An arginine near the end of a helix, just ahead of a glycine in a loop, marks the binding site on this target, an HxlR-family transcriptional regulator from Cyanobacteriota. The binder was a nanobody (VHH), numbered here sequentially along its chain, as is the target. Nothing here was measured: every structure and outcome is a computed prediction.

Target sequence: MQLSQSRNLPKKIPASQPTVAHIVEHTLGCKWMLEVLRLIRQGINRPGAMTRATEGLTTKVLNERLVDLVNFGIVEKVAYPEIPPRVEYKLTAFGSRFVEILDMIDDLEEYCQSRL

Starting nanobody: QVQLVESGGGLVQAGGSLKVSCAASGRGFSKRNLAWFRQAPGKEREFVSGIYTNGITKYADSVKGRFTISRDNTKNTVSLQMDSLKPEDTAVYYCAASSRSLYPSDDEDSFPYWGQGTQVTVSS

In silico complex, binder last:
Amino acid sequence: MQLSQSRNLPKKIPASQPTVAHIVEHTLGCKWMLEVLRLIRQGINRPGAMTRATEGLTTKVLNERLVDLVNFGIVEKVAYPEIPPRVEYKLTAFGSRFVEILDMIDDLEEYCQSRL
Amino acid sequence: QVQLVESGGGLVQAGGSLKVSCAASGRGFSKRNLAWFRQAPGKEREFVSGIYTNGITKYADSVKGRFTISRDNTKNTVSLQMDSLKPEDTAVYYCAASSRSLYPSDDEDSFPYWGQGTQVTVSS
Repeated sequence: MQLSQSRNLPKKIPASQPTVAHIVEHTLGCKWMLEVLRLIRQGINRPGAMTRATEGLTTKVLNERLVDLVNFGIVEKVAYPEIPPRVEYKLTAFGSRFVEILDMIDDLEEYCQSRL
Repeated sequence: QVQLVESGGGLVQAGGSLKVSCAASGRGFSKRNLAWFRQAPGKEREFVSGIYTNGITKYADSVKGRFTISRDNTKNTVSLQMDSLKPEDTAVYYCAASSRSLYPSDDEDSFPYWGQGTQVTVSS
């Protein structure tokens, strides 16, 4: 009995190229992720302002969430040539569509609560 | 989803006036920023004017003092009154809507919803 094919049909996908479903799963599963997105949507888009607006959100955790959001293509980092450098985070075109999914979840939650 | 339909475009003489309007359907109109963009042949689409959920308005430098944006949340419409029109205002005008509860922005990427556009032609 010979062993089956050594050829691997499914290609290994780099960790940096997730599906939309994976992005949704990660976003909903990480503490502070939805809050960071909410701050950016409200115009609080500089890291220092985000930590000041959110008790318990450390700079370390915030930076991890921002890296994820940039890697997912939800936000982009915009650096301005100032001293010290000013950095802002803004929704991308994909991000603008993505947050509508989150709003639909909120809509469904309201529906569920209205039946109690 | 939001659907946007522009109307009111047409041909007008330089120095004249024209009002374009946009009717929106879908949820959350009063919670969305609304904007007009325009695209002349062979050029990139550019921001013209925005009106935000807090009532604040914004205008591109090239149209300040000549254009007036307004919205009617009861009729789900946004309008652009264009006065003192110039040949360089000739373009397709697009109505755009943001996601809900977004801070004011004139960045095209902040607007996931777009109409098909209405042609405005200003003859010399």

In the starting model, the nanobody's CDR3 ran past target R41 and along the helix carrying target S96, E100 and D107, which CDR1 also reached. Each round tested a mutation against the parent sequence, the best design up to that point.

## Round 1: R100N

From what the model says, R100N likely diminished binding, and the parent sequence stayed. This CDR3 arginine had formed a salt bridge with target D107, and its backbone had hydrogen-bonded to target R41 and E100. The variant could not be placed reliably, which suggests that a short, neutral amide was a poor substitute beside the acidic helix.

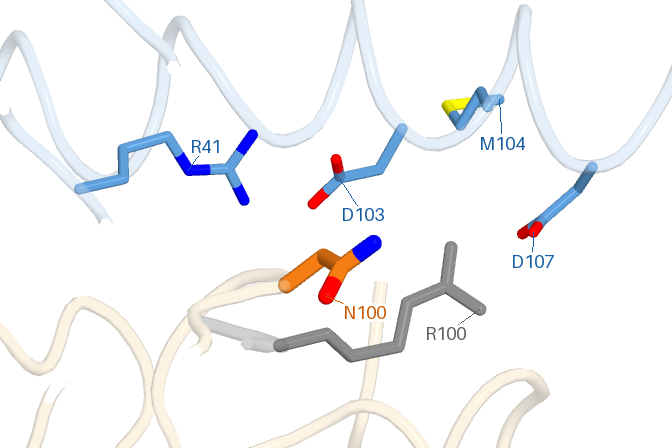
R100N near target R41, D103, M104 and D107, with the old side chain gray, the new one orange and target residues blue. The close-ups each come from a single predicted structure, whose polar contacts are dashed; some don't hold up in repeat predictions, and the text doesn't count them.

## Round 2: S99A

Under the S99A variant, interaction with the target was predicted to be favored, and it became the parent sequence. Both side chains rested against target E100 from CDR3. Binder Q1 gained contact with target M104, while binder Y103 left target Q42. The serine hydroxyl had no evident partner, so removing it may have suited this spot.

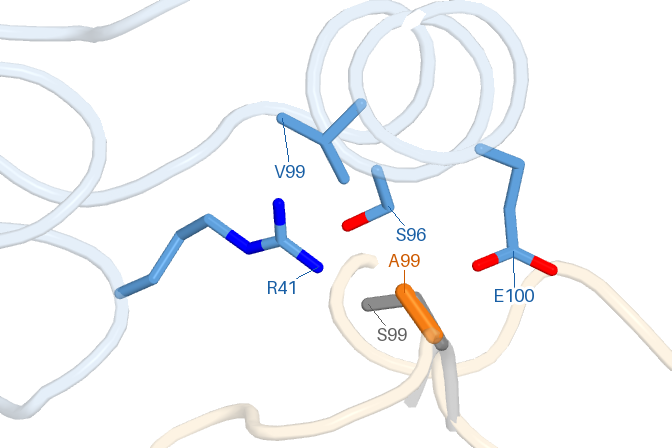
S99A with target R41, S96, V99 and E100.

## Round 3: S101E

Looking at S101E, the predicted binding verdict was favorable, and the mutation was carried forward. Serine and glutamate at this CDR3 position both only grazed target R41, so the contacts did not explain the gain.

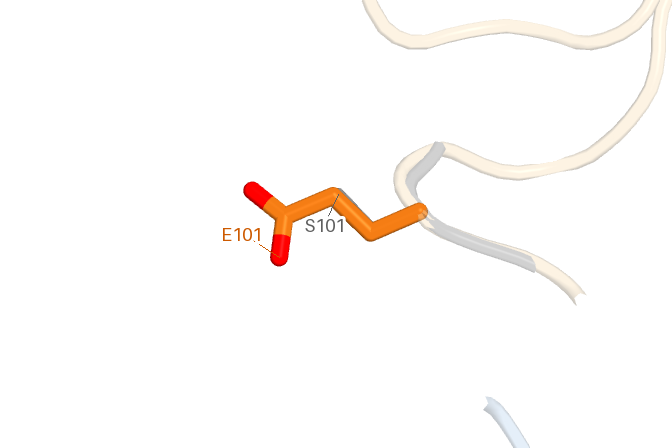
S101E, with no target residue close enough to be drawn.

## Round 4: Y113R

With Y113R in place, the target was modelled as better engaged than by the parent sequence, and the mutation was kept. At the end of CDR3, tyrosine's hydrogen bond to target E100 became a salt bridge, although the arginine lay near the like charge of target R97. Binder Q1 also reached target E100, binder A99 lost its contact there, and a backbone hydrogen bond from binder R100 moved from target E100 to D103. A non-aromatic polar partner may have suited the glutamate better.

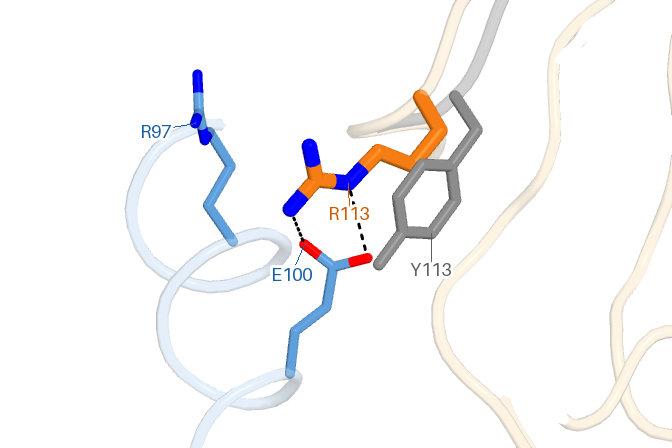
Y113R beside target R97 and E100.

## Round 5: L102I

From what the model says, L102I likely enhanced binding, and it joined the parent sequence. In CDR3, leucine had touched target R41 and L91. Isoleucine kept only R41, and binder Y103 took over the contact with target L91, perhaps because the altered branching made room. The gain came despite losing a salt bridge from binder D107 to target K90 and a hydrogen bond from binder Q1 to target E100.

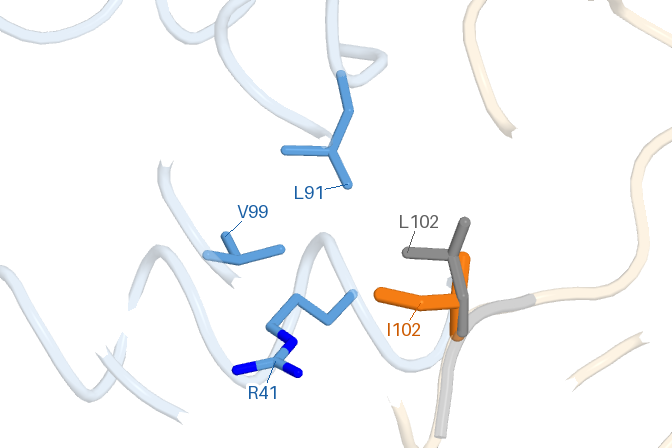
L102I among target R41, L91 and V99.

## Round 6: R113N

Under the R113N variant, predicted interaction with the target was essentially unaffected, so arginine stayed. Asparagine hydrogen-bonded to target E100 in place of the salt bridge, and binder R32 paired with that glutamate instead. Binder R100 lost some contact with target D103. Positive charge at position 113 therefore seemed optional, possibly because R32 could supply it.

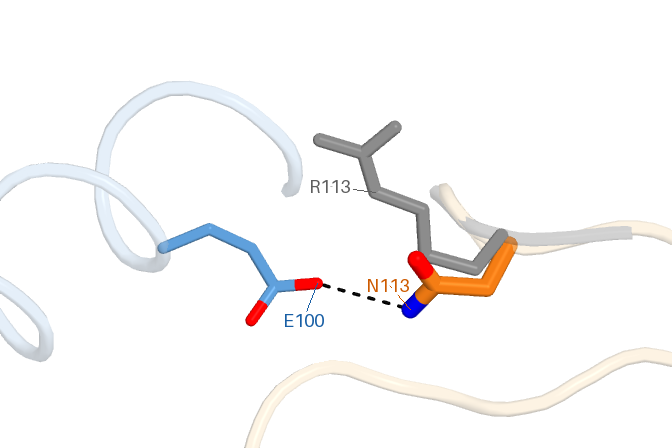
R113N beside target E100.

## Round 7: Y103W

Looking at Y103W, the predicted binding verdict was unfavorable, and tyrosine was retained. Its ring, in CDR3, had lain against target R41, G43 and L91, with a hydrogen bond to the L91 backbone. Tryptophan preserved the backbone-to-backbone bond with target R41 but rested on Q42 and G43, losing L91. The larger ring apparently could not sit the same way.

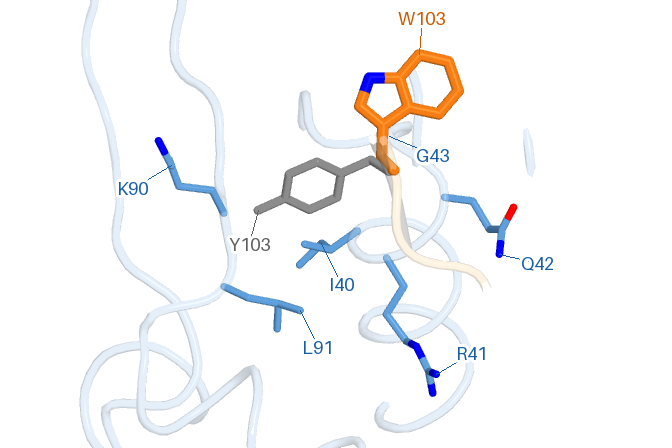
Y103W with target I40, R41, Q42, G43, K90 and L91.

## Round 8: D109Q

With D109Q in place, the target was predicted to be engaged about as well as before, and the parent sequence stood. The CDR3 aspartate had touched target A93, with its backbone hydrogen-bonded to target S96. Glutamine kept both, reached target T92 and added hydrogen bonds to target E76 and the L91 backbone. These may only have replaced bonds to water.

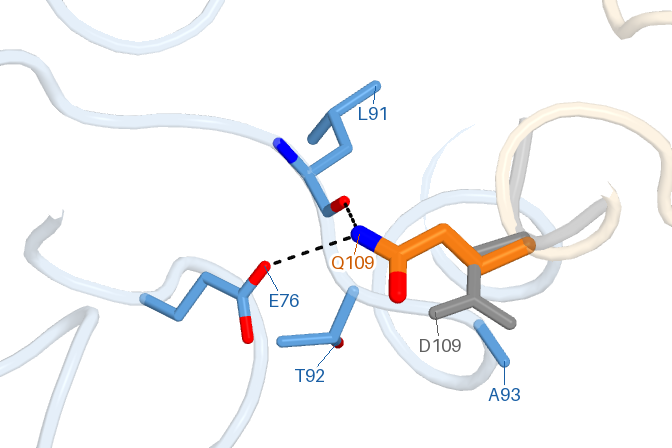
D109Q near target E76, L91, T92 and A93.

## Round 9: D109R

From what the model says, D109R likely had no real effect on binding, and it was not kept. Arginine preserved the target A93 and S96 contacts and formed a salt bridge with target E76, while binder R100 lost its bridge to target D103. With acid, amide and base performing alike, the shared contacts probably mattered more than charge.

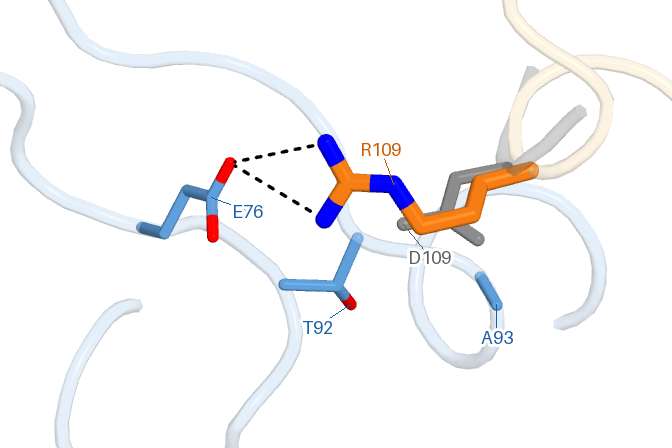
D109R near target E76, T92 and A93.

## Round 10: R27G

Under the R27G variant, interaction with the target was predicted to be disfavored, so the mutation was dropped. This CDR1 arginine had formed salt bridges with target D107 and E110. Glycine made no lasting contact, and the bridge from binder R100 to target D103 also went. The acidic stretch of helix appeared to need its positive partner.

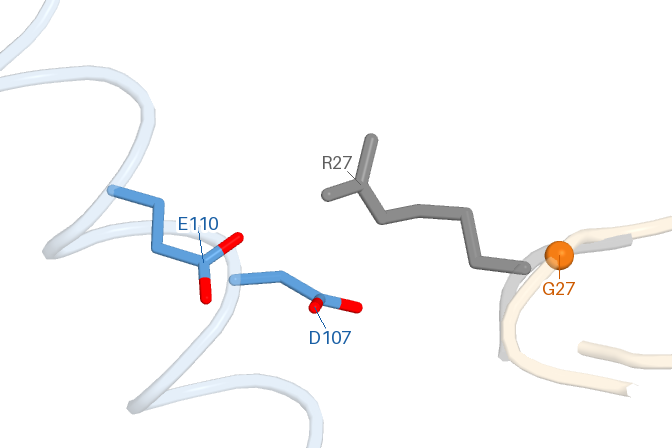
R27G opposite target D107 and E110.

## Round 11: P112A

Looking at P112A, the predicted binding verdict was neutral, and proline stayed. Alanine sat against target S96, R97 and E100 just as the CDR3 proline had. Binder Y103 shifted from target L91 toward Q42, while binder R32 gained a salt bridge with target E100, possibly in compensation. The proline ring itself seemed dispensable.

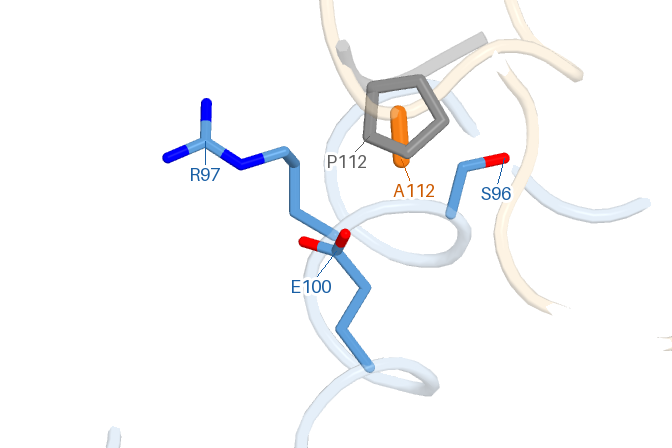
P112A against target S96, R97 and E100.

## Round 12: Y103I

With Y103I in place, the target was modelled as far less well engaged, and the parent sequence was unchanged. Isoleucine kept the backbone bond to target R41 but, like tryptophan, rested on Q42 and G43 and lost L91. The larger penalty suggested that an aliphatic side chain could not replace a broad aromatic face.

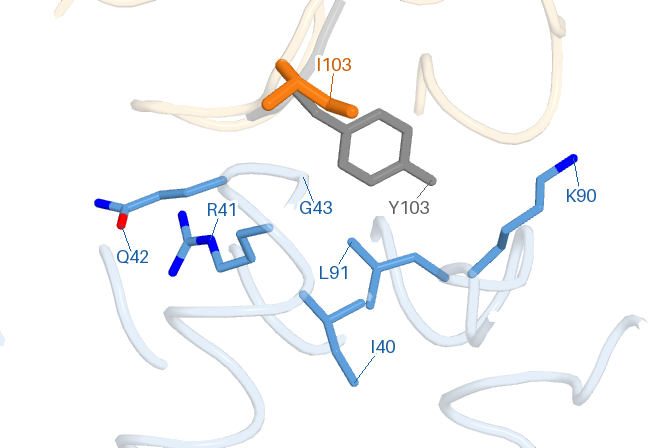
Y103I with target I40, R41, Q42, G43, K90 and L91.

## Round 13: R27Y

From what the model says, R27Y likely diminished binding, and it was set aside. Tyrosine only brushed target D107, and both of the arginine's salt bridges vanished. Binder R100 traded its bridge with target D103 for one with E110, and binder Y103 lost target L91. Together with glycine, this pointed to a need for charge rather than bulk.

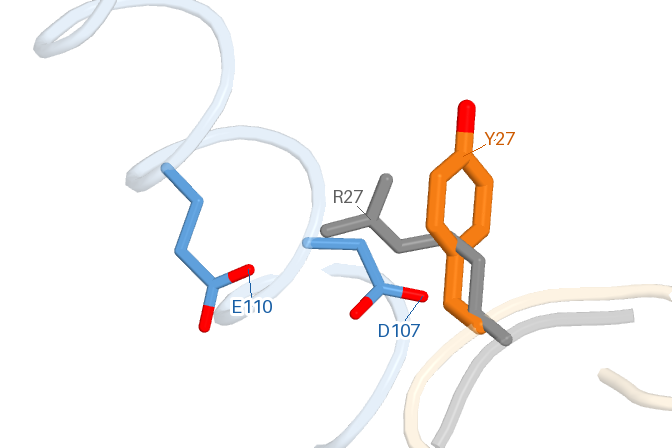
R27Y opposite target D107 and E110.

## Round 14: Y103P

Under the Y103P variant, predicted interaction was strongly disfavored, and tyrosine again stayed. Proline, which lacks a backbone NH, touched target R41 but lost the backbone bond to it, along with the target G43 and L91 contacts. Binder R100 also lost its backbone bond to target D103. Removing both ring and backbone pairing plausibly explained the drop.

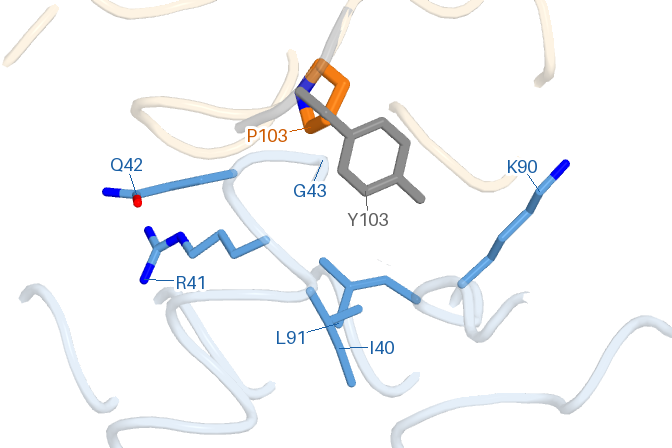
Y103P with target I40, R41, Q42, G43, K90 and L91.

## Round 15: P112V

Looking at P112V, the predicted binding verdict was unfavorable, so it was not adopted. Valine met target S96, R97 and E100 as proline had, while binder Y103 no longer lay against target L91. Alanine had lost that contact without penalty, so the contacts left the result unexplained; a branched side chain may have fitted the helix poorly.

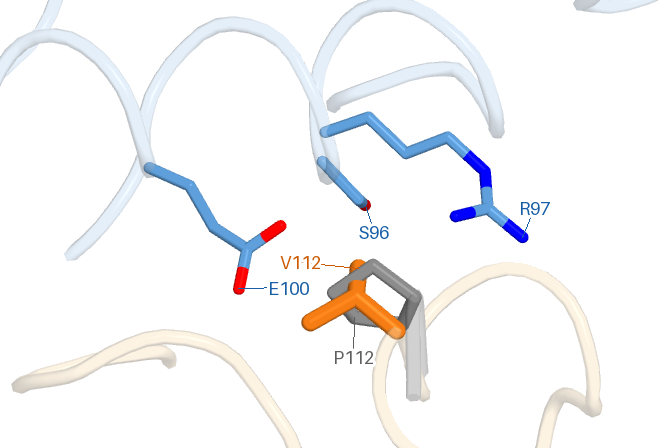
P112V against target S96, R97 and E100.

## Round 16: A99T

With A99T in place, predicted engagement was far worse than for the parent sequence, which stood. Alanine had only lightly touched target R41, S96, V99, E100 and D103. Threonine pressed against target S96, V99 and E100; binder Y103 lost its packing with target L91, though binder D107 regained target K90. As serine had also trailed alanine, this space probably disfavored a hydroxyl and extra bulk.

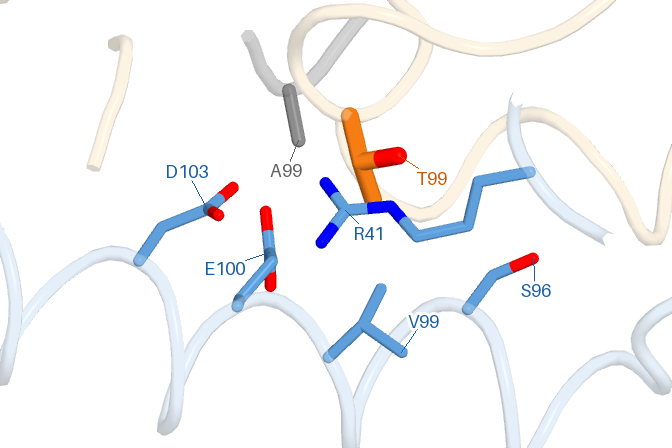
A99T among target R41, S96, V99, E100 and D103.

## Round 17: Y103D

From what the model says, Y103D likely diminished binding greatly, and it was discarded. Aspartate kept the backbone bond to target R41 but settled on target Q42 and G43, losing L91 and forming no salt bridge with R41. This site seemed to call for an aromatic surface rather than an opposite charge.

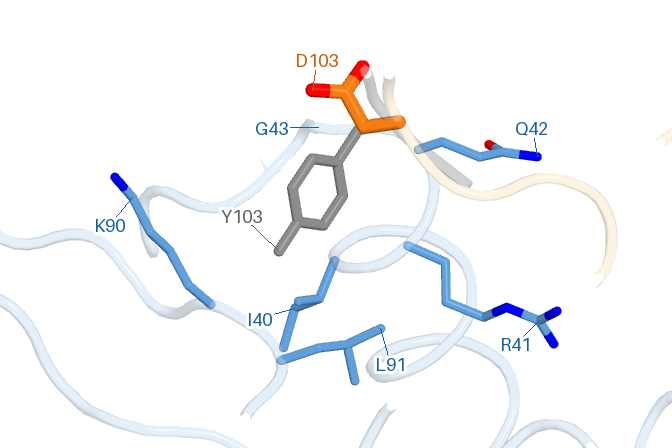
Y103D with target I40, R41, Q42, G43, K90 and L91.

## The final design

The best design was S99A+S101E+L102I+Y113R, reached in round 5. Its predicted binding was far better than that of the start, with moderate confidence in the modelled interface.

Final nanobody: QVQLVESGGGLVQAGGSLKVSCAASGRGFSKRNLAWFRQAPGKEREFVSGIYTNGITKYADSVKGRFTISRDNTKNTVSLQMDSLKPEDTAVYYCAASAREIYPSDDEDSFPRWGQGTQVTVSS

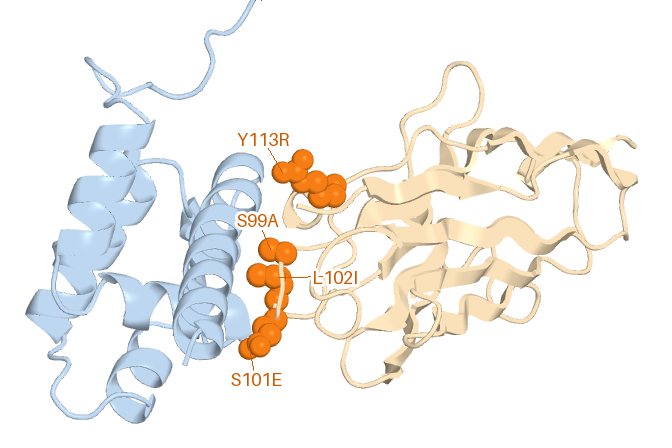
The whole final complex, with the target pale blue, the binder pale orange and side chains that differ from the start as orange spheres.

The predictions favored arginines at binder positions 27 and 100, facing the acidic target residues D103, D107 and E110. They also favored tyrosine at binder 103, paired backbone to backbone with target R41 and reaching G43 and L91, with isoleucine beside it at 102.

Along the target helix, the models preferred compact residues: alanine at binder 99, and proline or alanine at 112. Arginine or asparagine at binder 113 suited target E100. Binder 109 tolerated either charge or none, and glutamate was preferred to serine at 101 for no visible reason.

The predictions argued against removing either key arginine, replacing the tyrosine, or putting branched side chains at binder 99 and 112, where additional or unchanged contacts were no guarantee of a good fit.